# Mutating a nanobody against holo-[acyl-carrier-protein] synthase

The starting design was a 125-residue nanobody (VHH) modelled against holo-[acyl-carrier-protein] synthase from Ignavibacteriota. All structures and binding effects here were computed rather than measured, so they may be mistaken.

Target sequence: MVEGVGIDIIEVSRIQKSIEDYGELFKDKVFTREEKAYCSEKPFPYQHYAARFAAKEAFSKATGTGWNDTFSWQEVEVINEASGKPYLRLRGLALKNVGRKRVFLSLSHSGDYVAAVVVIEG

Starting nanobody: QVQLVESGGGVVQPGRSLRLSCAASGSNIPFLIMGWYRQAPGKQRELVASIIVFIGRTNYADSVKGRFTISRDNSKNTMYLQMNSLKPEDTAVYYCYAFDSTETAGGEVISYDYWGQGTQVTVSS

Folding the sequences together gives this model.
């Protein structure tokens, strides 16, 4: 049974500006080391950073808790399979709050926009 | 260490405005999230407004949308809440909130919540 759905849309240019303005400070606080390694190896890294930001936001919305004292951004990690298919890997409080539920992620990109959808199924 | 200090609370008549400020002391780096919570007597603390610092995305409780505006001074690590068209139901202690986190070398994620001491806002005739 679906227990939560979250969607987020963000401009790639907005993420690019934040990275340009704050540099590693922004990246180190929002993304995991594995996510940074993945994104930075891509020809167009800002699209991939934006997708990960959107996925984390969509997850937060799907849980209904938001980004308060429940869990942090780095506890919700986007991983790509060898095929390129993305999924969420959860740690810490994010993992505990989801428990045994299944979490699904879909990403799409068009122009300057990235969209992420997260579905939580009990 | 980090302290959040609210100011600008007081007693006002319905329909008037107040501006709350929250200054961080002992911090030299931006937080991930800053926001305002409020707690009325006998009620649970509720989110009023928040801002994701690095991208400037704001969020508001439905009860304050269109009346309250959260903002930051990028140069001073100071957050504001402009409260217009105040109503008696806005009466509460207002708390400044900040959230930060880091990933350790060992791969653990450590989170930090900071709360101010609160400032009273009373809306009454």
């Amino acid at each position: 049974m679906v227990e939560g759905v979250g969607i987020d849309i963000i401009e790639v240019s907005r993420i690019q500006k934040s990275i340009e303005d704050y540099g590693e400070l922004f990246k180190d606080k929002v993304f995991t080391r594995e996510e940074k390694a993945y994104c930075s190896e891509k020809p167009f890294p800002y699209q991939h950073y934006a997708a990960r930001f959107a996925a984390k936001e969509a997850f937060s919305k799907a849980t209904g808790t938001g980004w308060n004292d429940t869990f942090s951004w780095q506890e919700v990690e986007v991983i790509n399979e060898a095929s390129g298919k993305p999924y969420l890997r959860l740690r810490g409080l994010a993992l505990k709050n989801v428990g045994r539920k299944r979490v699904f992620l879909s990403l799409s990109h068009s122009g300057d926009y990235v969209a992420a959808v997260v579905v939580i199924e009990g | 260490q980090v302290q959040l200090v609210e100011s600008g609370g007081g007693v006002v008549q319905p329909g008037r405005s107040l501006r709350l400020s929250c200054a961080a002391s002992g911090s030299n780096i931006p937080f991930l999230i800053m926001g305002w919570y409020r707690q009325a007597p006998g009620k649970q603390r509720e989110l009023v407004a928040s801002i994701i610092v690095f991208i400037g995305r704001t969020n508001y409780a439905d009860s304050v949308k269109g009346r309250f505006t959260i903002s930051r001074d990028n140069s001073k690590n100071t957050m504001y809440l402009q409260m217009n068209s105040l109503k008696p139901e806005d009466t509460a202690v207002y708390y400044c909130y900040a959230f930060d986190s880091t990933e350790t070398a060992g791969g653990e994620v450590i989170s930090y919540d900071y709360w101010g001491q609160g400032t009273q806002v009373t809306v009454s005739s």

Numbering runs sequentially along each chain, with no antibody scheme applied. The nanobody's CDR1 lay against target Y22, L25, K29 and W67. CDR2 reached a largely helical, aromatic patch including target F26, F53 and W73, while CDR3 stretched from target K29 across S72 and Q74 to R33 and R91.

Every mutation is in the nanobody. Each mutant was built on and compared with the current lead, which at first was the starting design.

## P30W+I52F

The P30W+I52F change was predicted to be neutral for binding. In CDR1, W30 kept proline's contacts with target Y22 and L25 and added a backbone hydrogen bond to K29. In CDR2, F52 still met target F53 and W73 and also reached E57 and W67. The larger rings touched more of the target without a net benefit, and neither was kept.

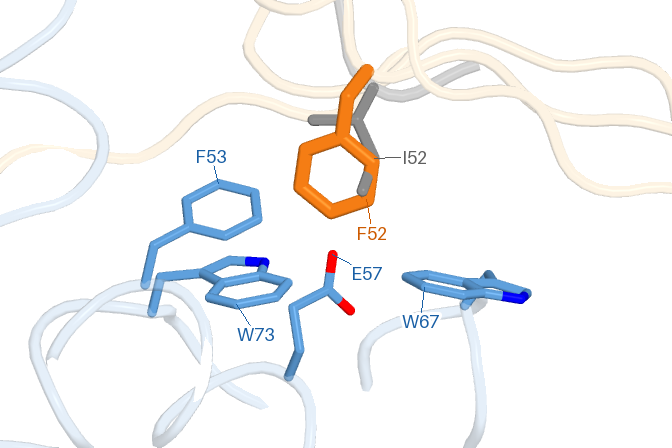
I52F beside target F53, E57, W67 and W73, with the old side chain gray, the new one orange and target residues blue. In every panel, a dashed line is a polar contact in that particular model; the text follows the consensus of the predictions, so the two can differ.

## A105P+E108G

In the A105P+E108G variant, predicted recognition of the target matched the current lead. CDR3's A105 had only grazed target R33, whereas P105 made a backbone hydrogen bond to it. Position 108 had no lasting contact as either residue, so these side chains seemed to contribute little.

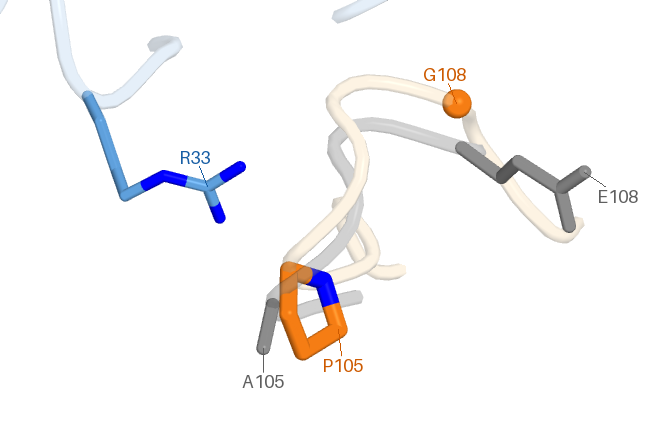
A105P+E108G with target R33.

## G107E

Binding with G107E was predicted to hold. This CDR3 position hydrogen-bonded to target R91 through its backbone, which glutamate could do too. The new carboxylate sat near the similarly charged target E34, with no evident net cost.

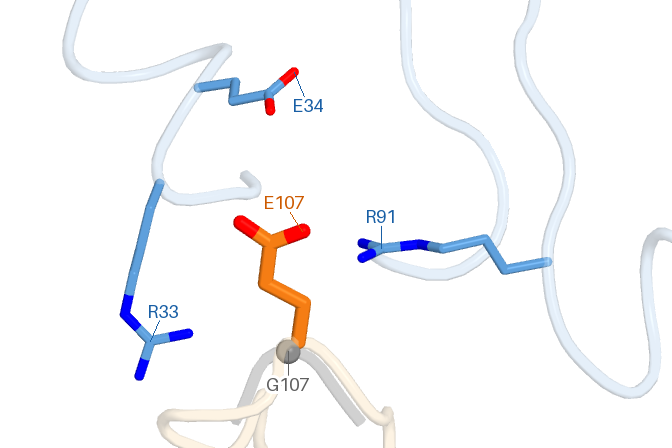
G107E with target R33, E34 and R91.

## I55V

The I55V change made little difference to predicted binding. In CDR2, isoleucine had rested on target F53 and made a backbone hydrogen bond to R14. The shorter valine stayed on F53 and met R14 through packing instead. Elsewhere, nanobody E103 and T104 lost contacts with target R33. The starting design remained the lead.

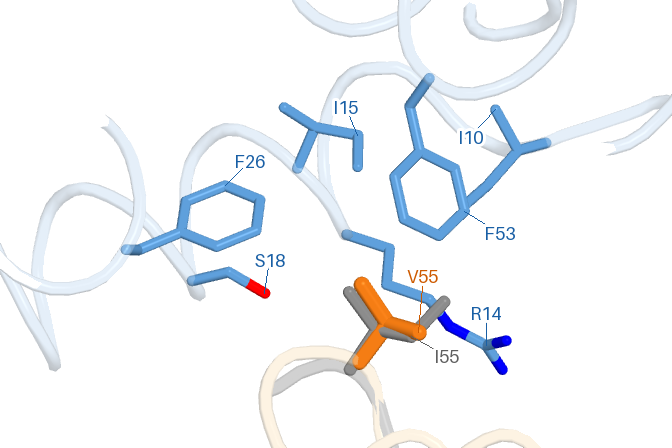
I55V among target I10, R14, I15, S18, F26 and F53.

## L32V+I55V

In the L32V+I55V variant, predicted recognition improved over the current lead. CDR1's L32 had leaned on target K29, and V32 touched both K29 and W73. V55 again sat against target R14 and F53, and nanobody S101 gained hydrogen bonds to target Q74.

Since I55V alone was neutral, the gain probably came from L32V or from the pairing. A compact, branched side chain may fit better between the lysine and tryptophan. Both mutations were carried forward.

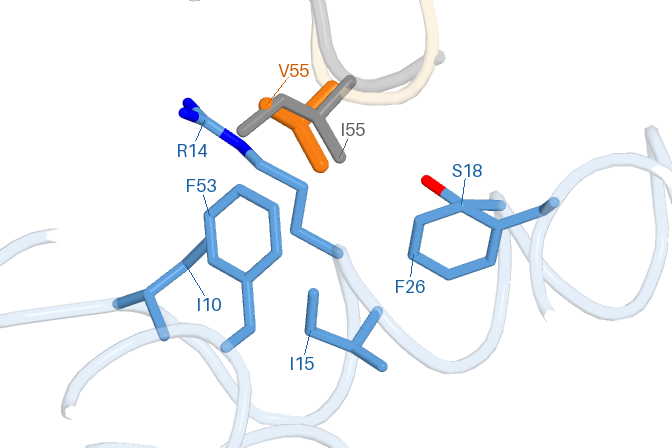
The I55V mutation of this pair, with target I10, R14, I15, S18, F26 and F53.

## G107P

Binding with G107P was expected to stay about level. The backbone hydrogen bond to target R91 survived, as it had with glutamate. Proline restricts a backbone far more than glycine does, so this spot apparently needed little flexibility. The lead kept its glycine.

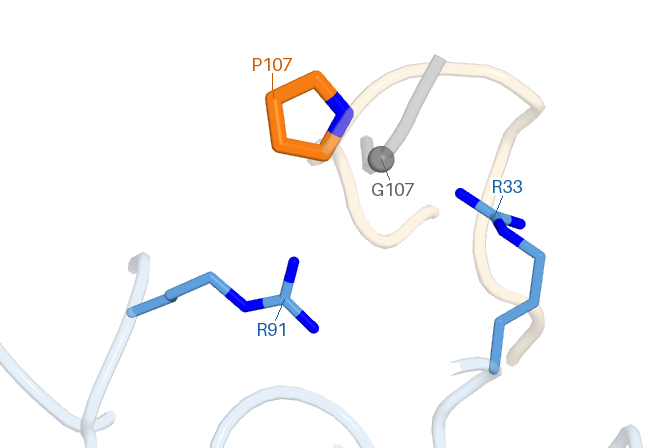
G107P with target R33 and R91.

## S101D

The S101D change was predicted to hurt binding badly. CDR3's S101 had hydrogen-bonded to target Q74 through both backbone and side chain. With aspartate, no reliable bound arrangement emerged, so there were no new contacts to interpret. A larger, charged group may be hard to accommodate here.

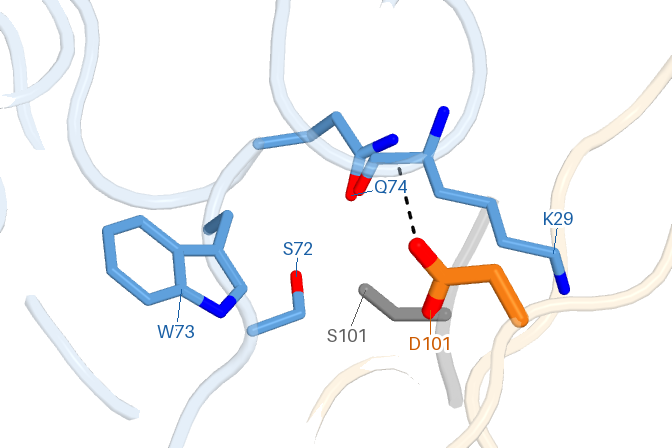
S101D with target K29, S72, W73 and Q74.

## S101H

In the S101H variant, predicted recognition was far poorer than in the current lead. Histidine still hydrogen-bonded to target Q74, also bonded to K29, and pressed against both residues and S72. However, nanobody N28 and P30 lost their backbone hydrogen bonds to target K29, and F99 came off target S72. The ring plausibly made room for itself at its neighbors' expense.

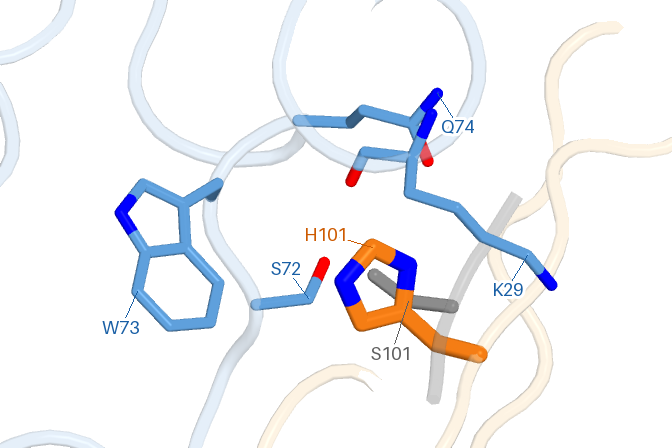
S101H with target K29, S72, W73 and Q74.

## G106D

Binding with G106D was predicted to hold. Neither residue made a persistent contact from this CDR3 position, so the added charge probably faced solvent. It was not adopted.

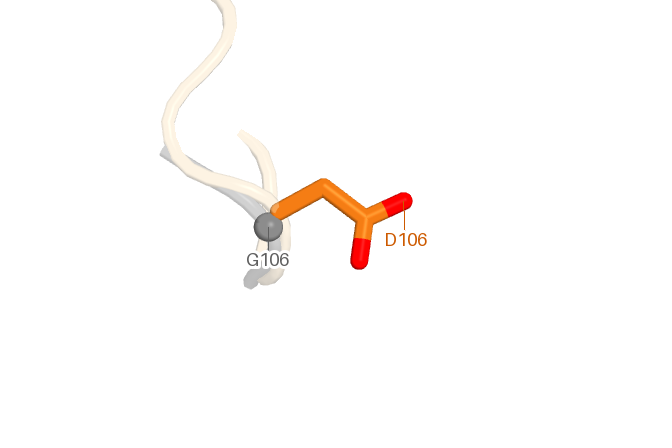
G106D, with no target residue near enough to draw.

## S101G

The S101G change was predicted to hurt binding. Glycine lost serine's hydrogen bonds to target Q74 and only brushed K29, S72 and Q74. Together with the aspartate and histidine results, this suggested a tight site suited to a small, uncharged hydrogen-bonding group. Removing that group was costly, and the larger replacements cost more.

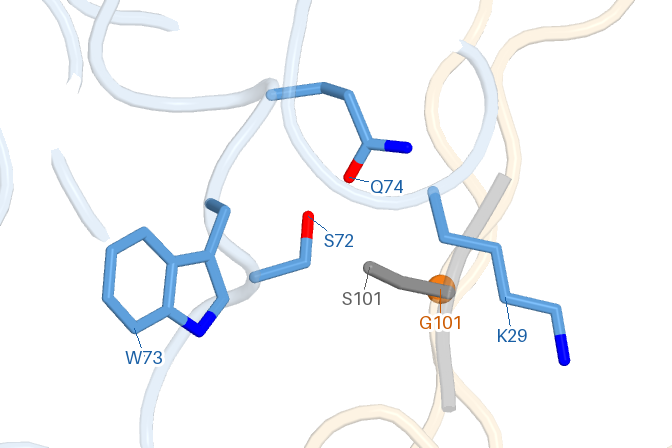
S101G with target K29, S72, W73 and Q74.

## F54L

In the F54L variant, modelled recognition fell below that of the current lead. CDR2's F54 had nestled among target Y22, L25, F26 and K29. Leucine retained the backbone hydrogen bond to target S18 and packed against S18, F26 and F53, but lost Y22, L25 and K29. The broad aromatic ring probably spanned this patch better.

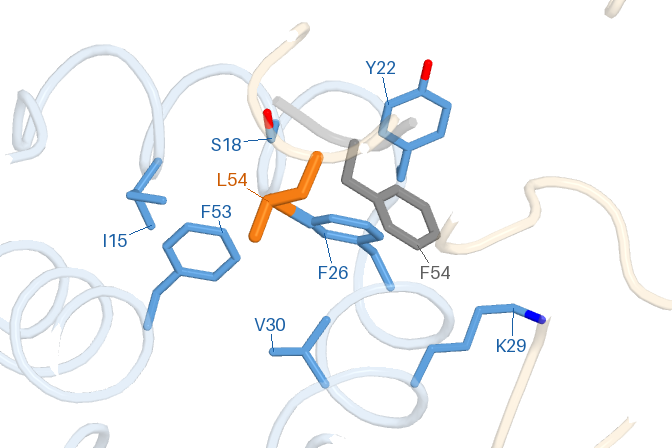
F54L among target I15, S18, Y22, F26, K29, V30 and F53.

## F54L+F99Y

Binding with F54L+F99Y was predicted to worsen sharply. L54 kept the bond to target S18 and touched Y22 and F26, again missing L25 and K29. In CDR3, F99 had rested against target S72, and Y99 hydrogen-bonded to it instead. The drop exceeded that for F54L alone, suggesting that tyrosine added a penalty, at least in this combination.

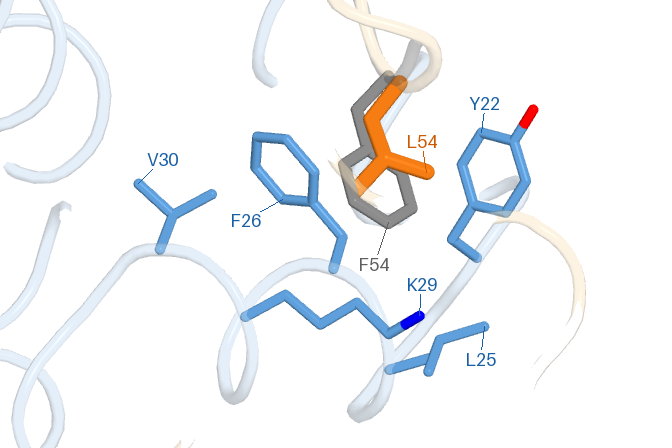
The F54L mutation of this pair, with target Y22, L25, F26, K29 and V30.

## F99H

The F99H change was predicted to help binding. Histidine replaced phenylalanine's packing on target S72 with a hydrogen bond, although nanobody E103 lost a bond to the backbone of target R33. Tyrosine had also bonded to S72, so that bond alone was an unlikely explanation. A smaller polar ring may simply suit this target loop better. F99H joined L32V+I55V in the lead.

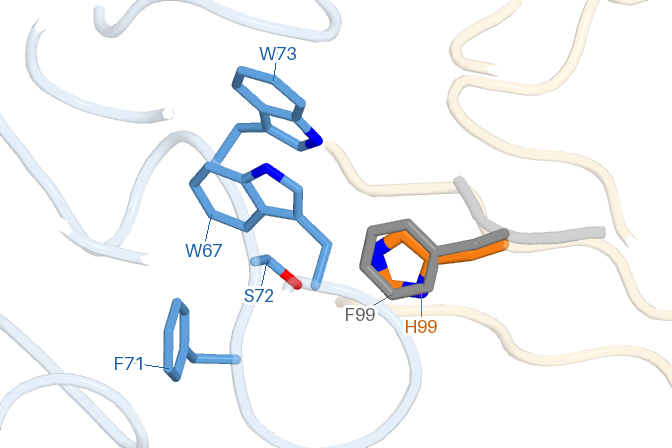
F99H with target W67, F71, S72 and W73.

## R57N

In the R57N variant, predicted recognition was poorer than in the current lead. CDR2's R57 had formed salt bridges with target D8 and E57 and a hydrogen bond to the backbone of I9. Asparagine exchanged these for a hydrogen bond to target R14. Arginine's reach and charge toward the acidic pair evidently outweighed any repulsion from target R14 and K61.

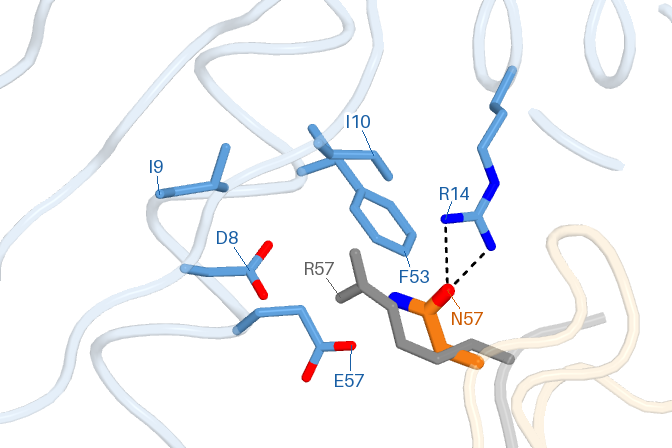
R57N with target D8, I9, I10, R14, F53 and E57.

## V109P

Binding with V109P was predicted to improve. CDR3's valine had lain against target Q74 and E75, and proline extended that contact to R91. Nanobody Y97 and H99 also gained hydrogen bonds to the backbone of target D69 and W67, respectively, and I52 picked up target F53. Proline may have steadied the loop in a favorable shape. It was carried forward.

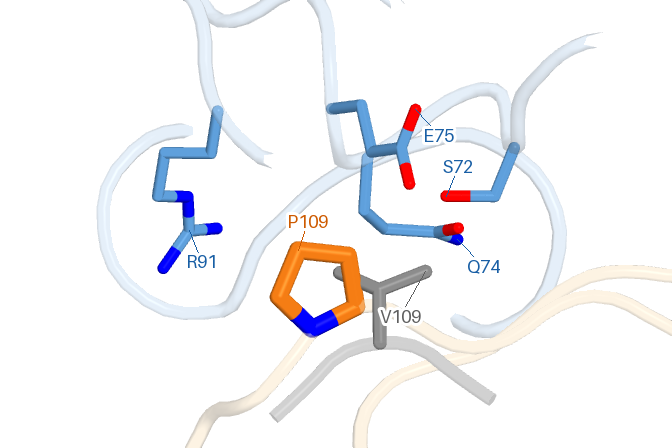
V109P with target S72, Q74, E75 and R91.

## E103L

The E103L change was predicted to hurt binding. CDR3's E103 had made salt bridges with target R33 and R91, bonded to the R33 backbone, and touched T32 and Q74. Leucine kept only the Q74 contact, while nanobody T102 and G107 lost backbone hydrogen bonds to target Q74 and R91. The carboxylate probably anchored this stretch to the arginines, which a hydrocarbon side chain could not do.

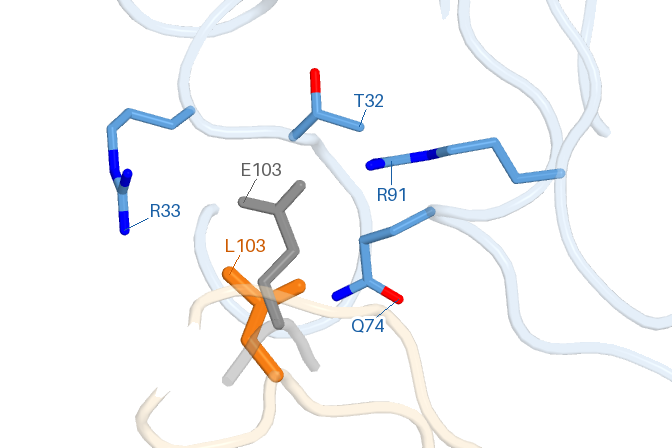
E103L with target T32, R33, Q74 and R91.

## G56T

In the G56T variant, predicted recognition was on a par with the current lead. CDR2's G56 had only skimmed target R14, and threonine found no steady partner. With little apparently gained or lost, the glycine stayed.

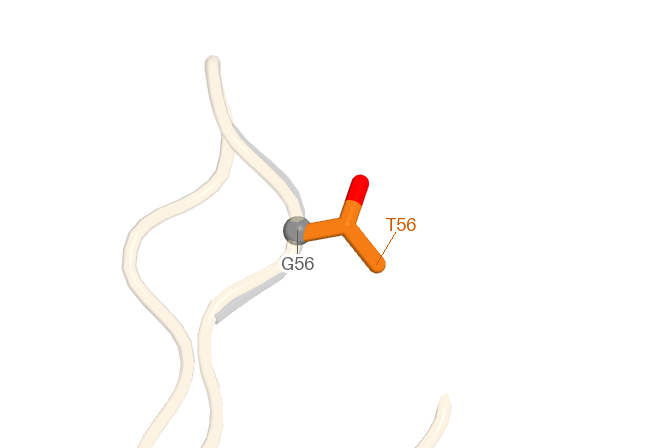
G56T, with no target residue near enough to draw.

## The resulting design

The best design overall carried L32V+I55V+F99H+V109P. It was predicted to bind far better than the starting nanobody, and its interface was modelled with confidence. In that model, H99 bonded to the backbone of target W67 rather than to S72, and framework Y37 contacted target N68.

Final nanobody: QVQLVESGGGVVQPGRSLRLSCAASGSNIPFVIMGWYRQAPGKQRELVASIIVFVGRTNYADSVKGRFTISRDNSKNTMYLQMNSLKPEDTAVYYCYAHDSTETAGGEPISYDYWGQGTQVTVSS

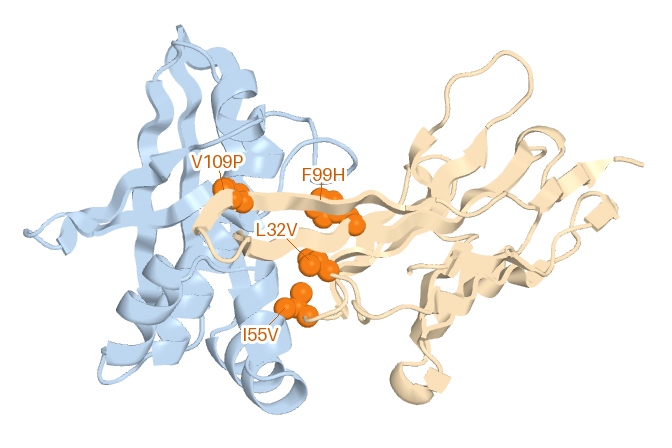
The whole final complex, with the target pale blue, the nanobody pale orange and side chains that differ from the start as orange spheres.

## What this target wants from a binder

The predictions favored an aromatic ring at nanobody position 54, against target Y22, L25, F26 and K29, with a charged anchor on either side. Those anchors were nanobody R57, facing target D8 and E57, and nanobody E103, facing target R33 and R91. At position 101 they favored serine's small hydroxyl beside target Q74.

Compact side chains refined the predicted fit: valine at 32 near target K29 and W73 (tested only alongside V55), histidine at 99 by the target's W67 to S72 loop, and proline at 109 against target Q74, E75 and R91. The changes tried at 56 and 105 to 108, and the larger rings at 30 and 52, were tolerated without benefit.

The models argued against neutralizing either charged anchor, replacing the ring at 54 with leucine (especially alongside tyrosine at 99), and making position 101 larger, charged or bare.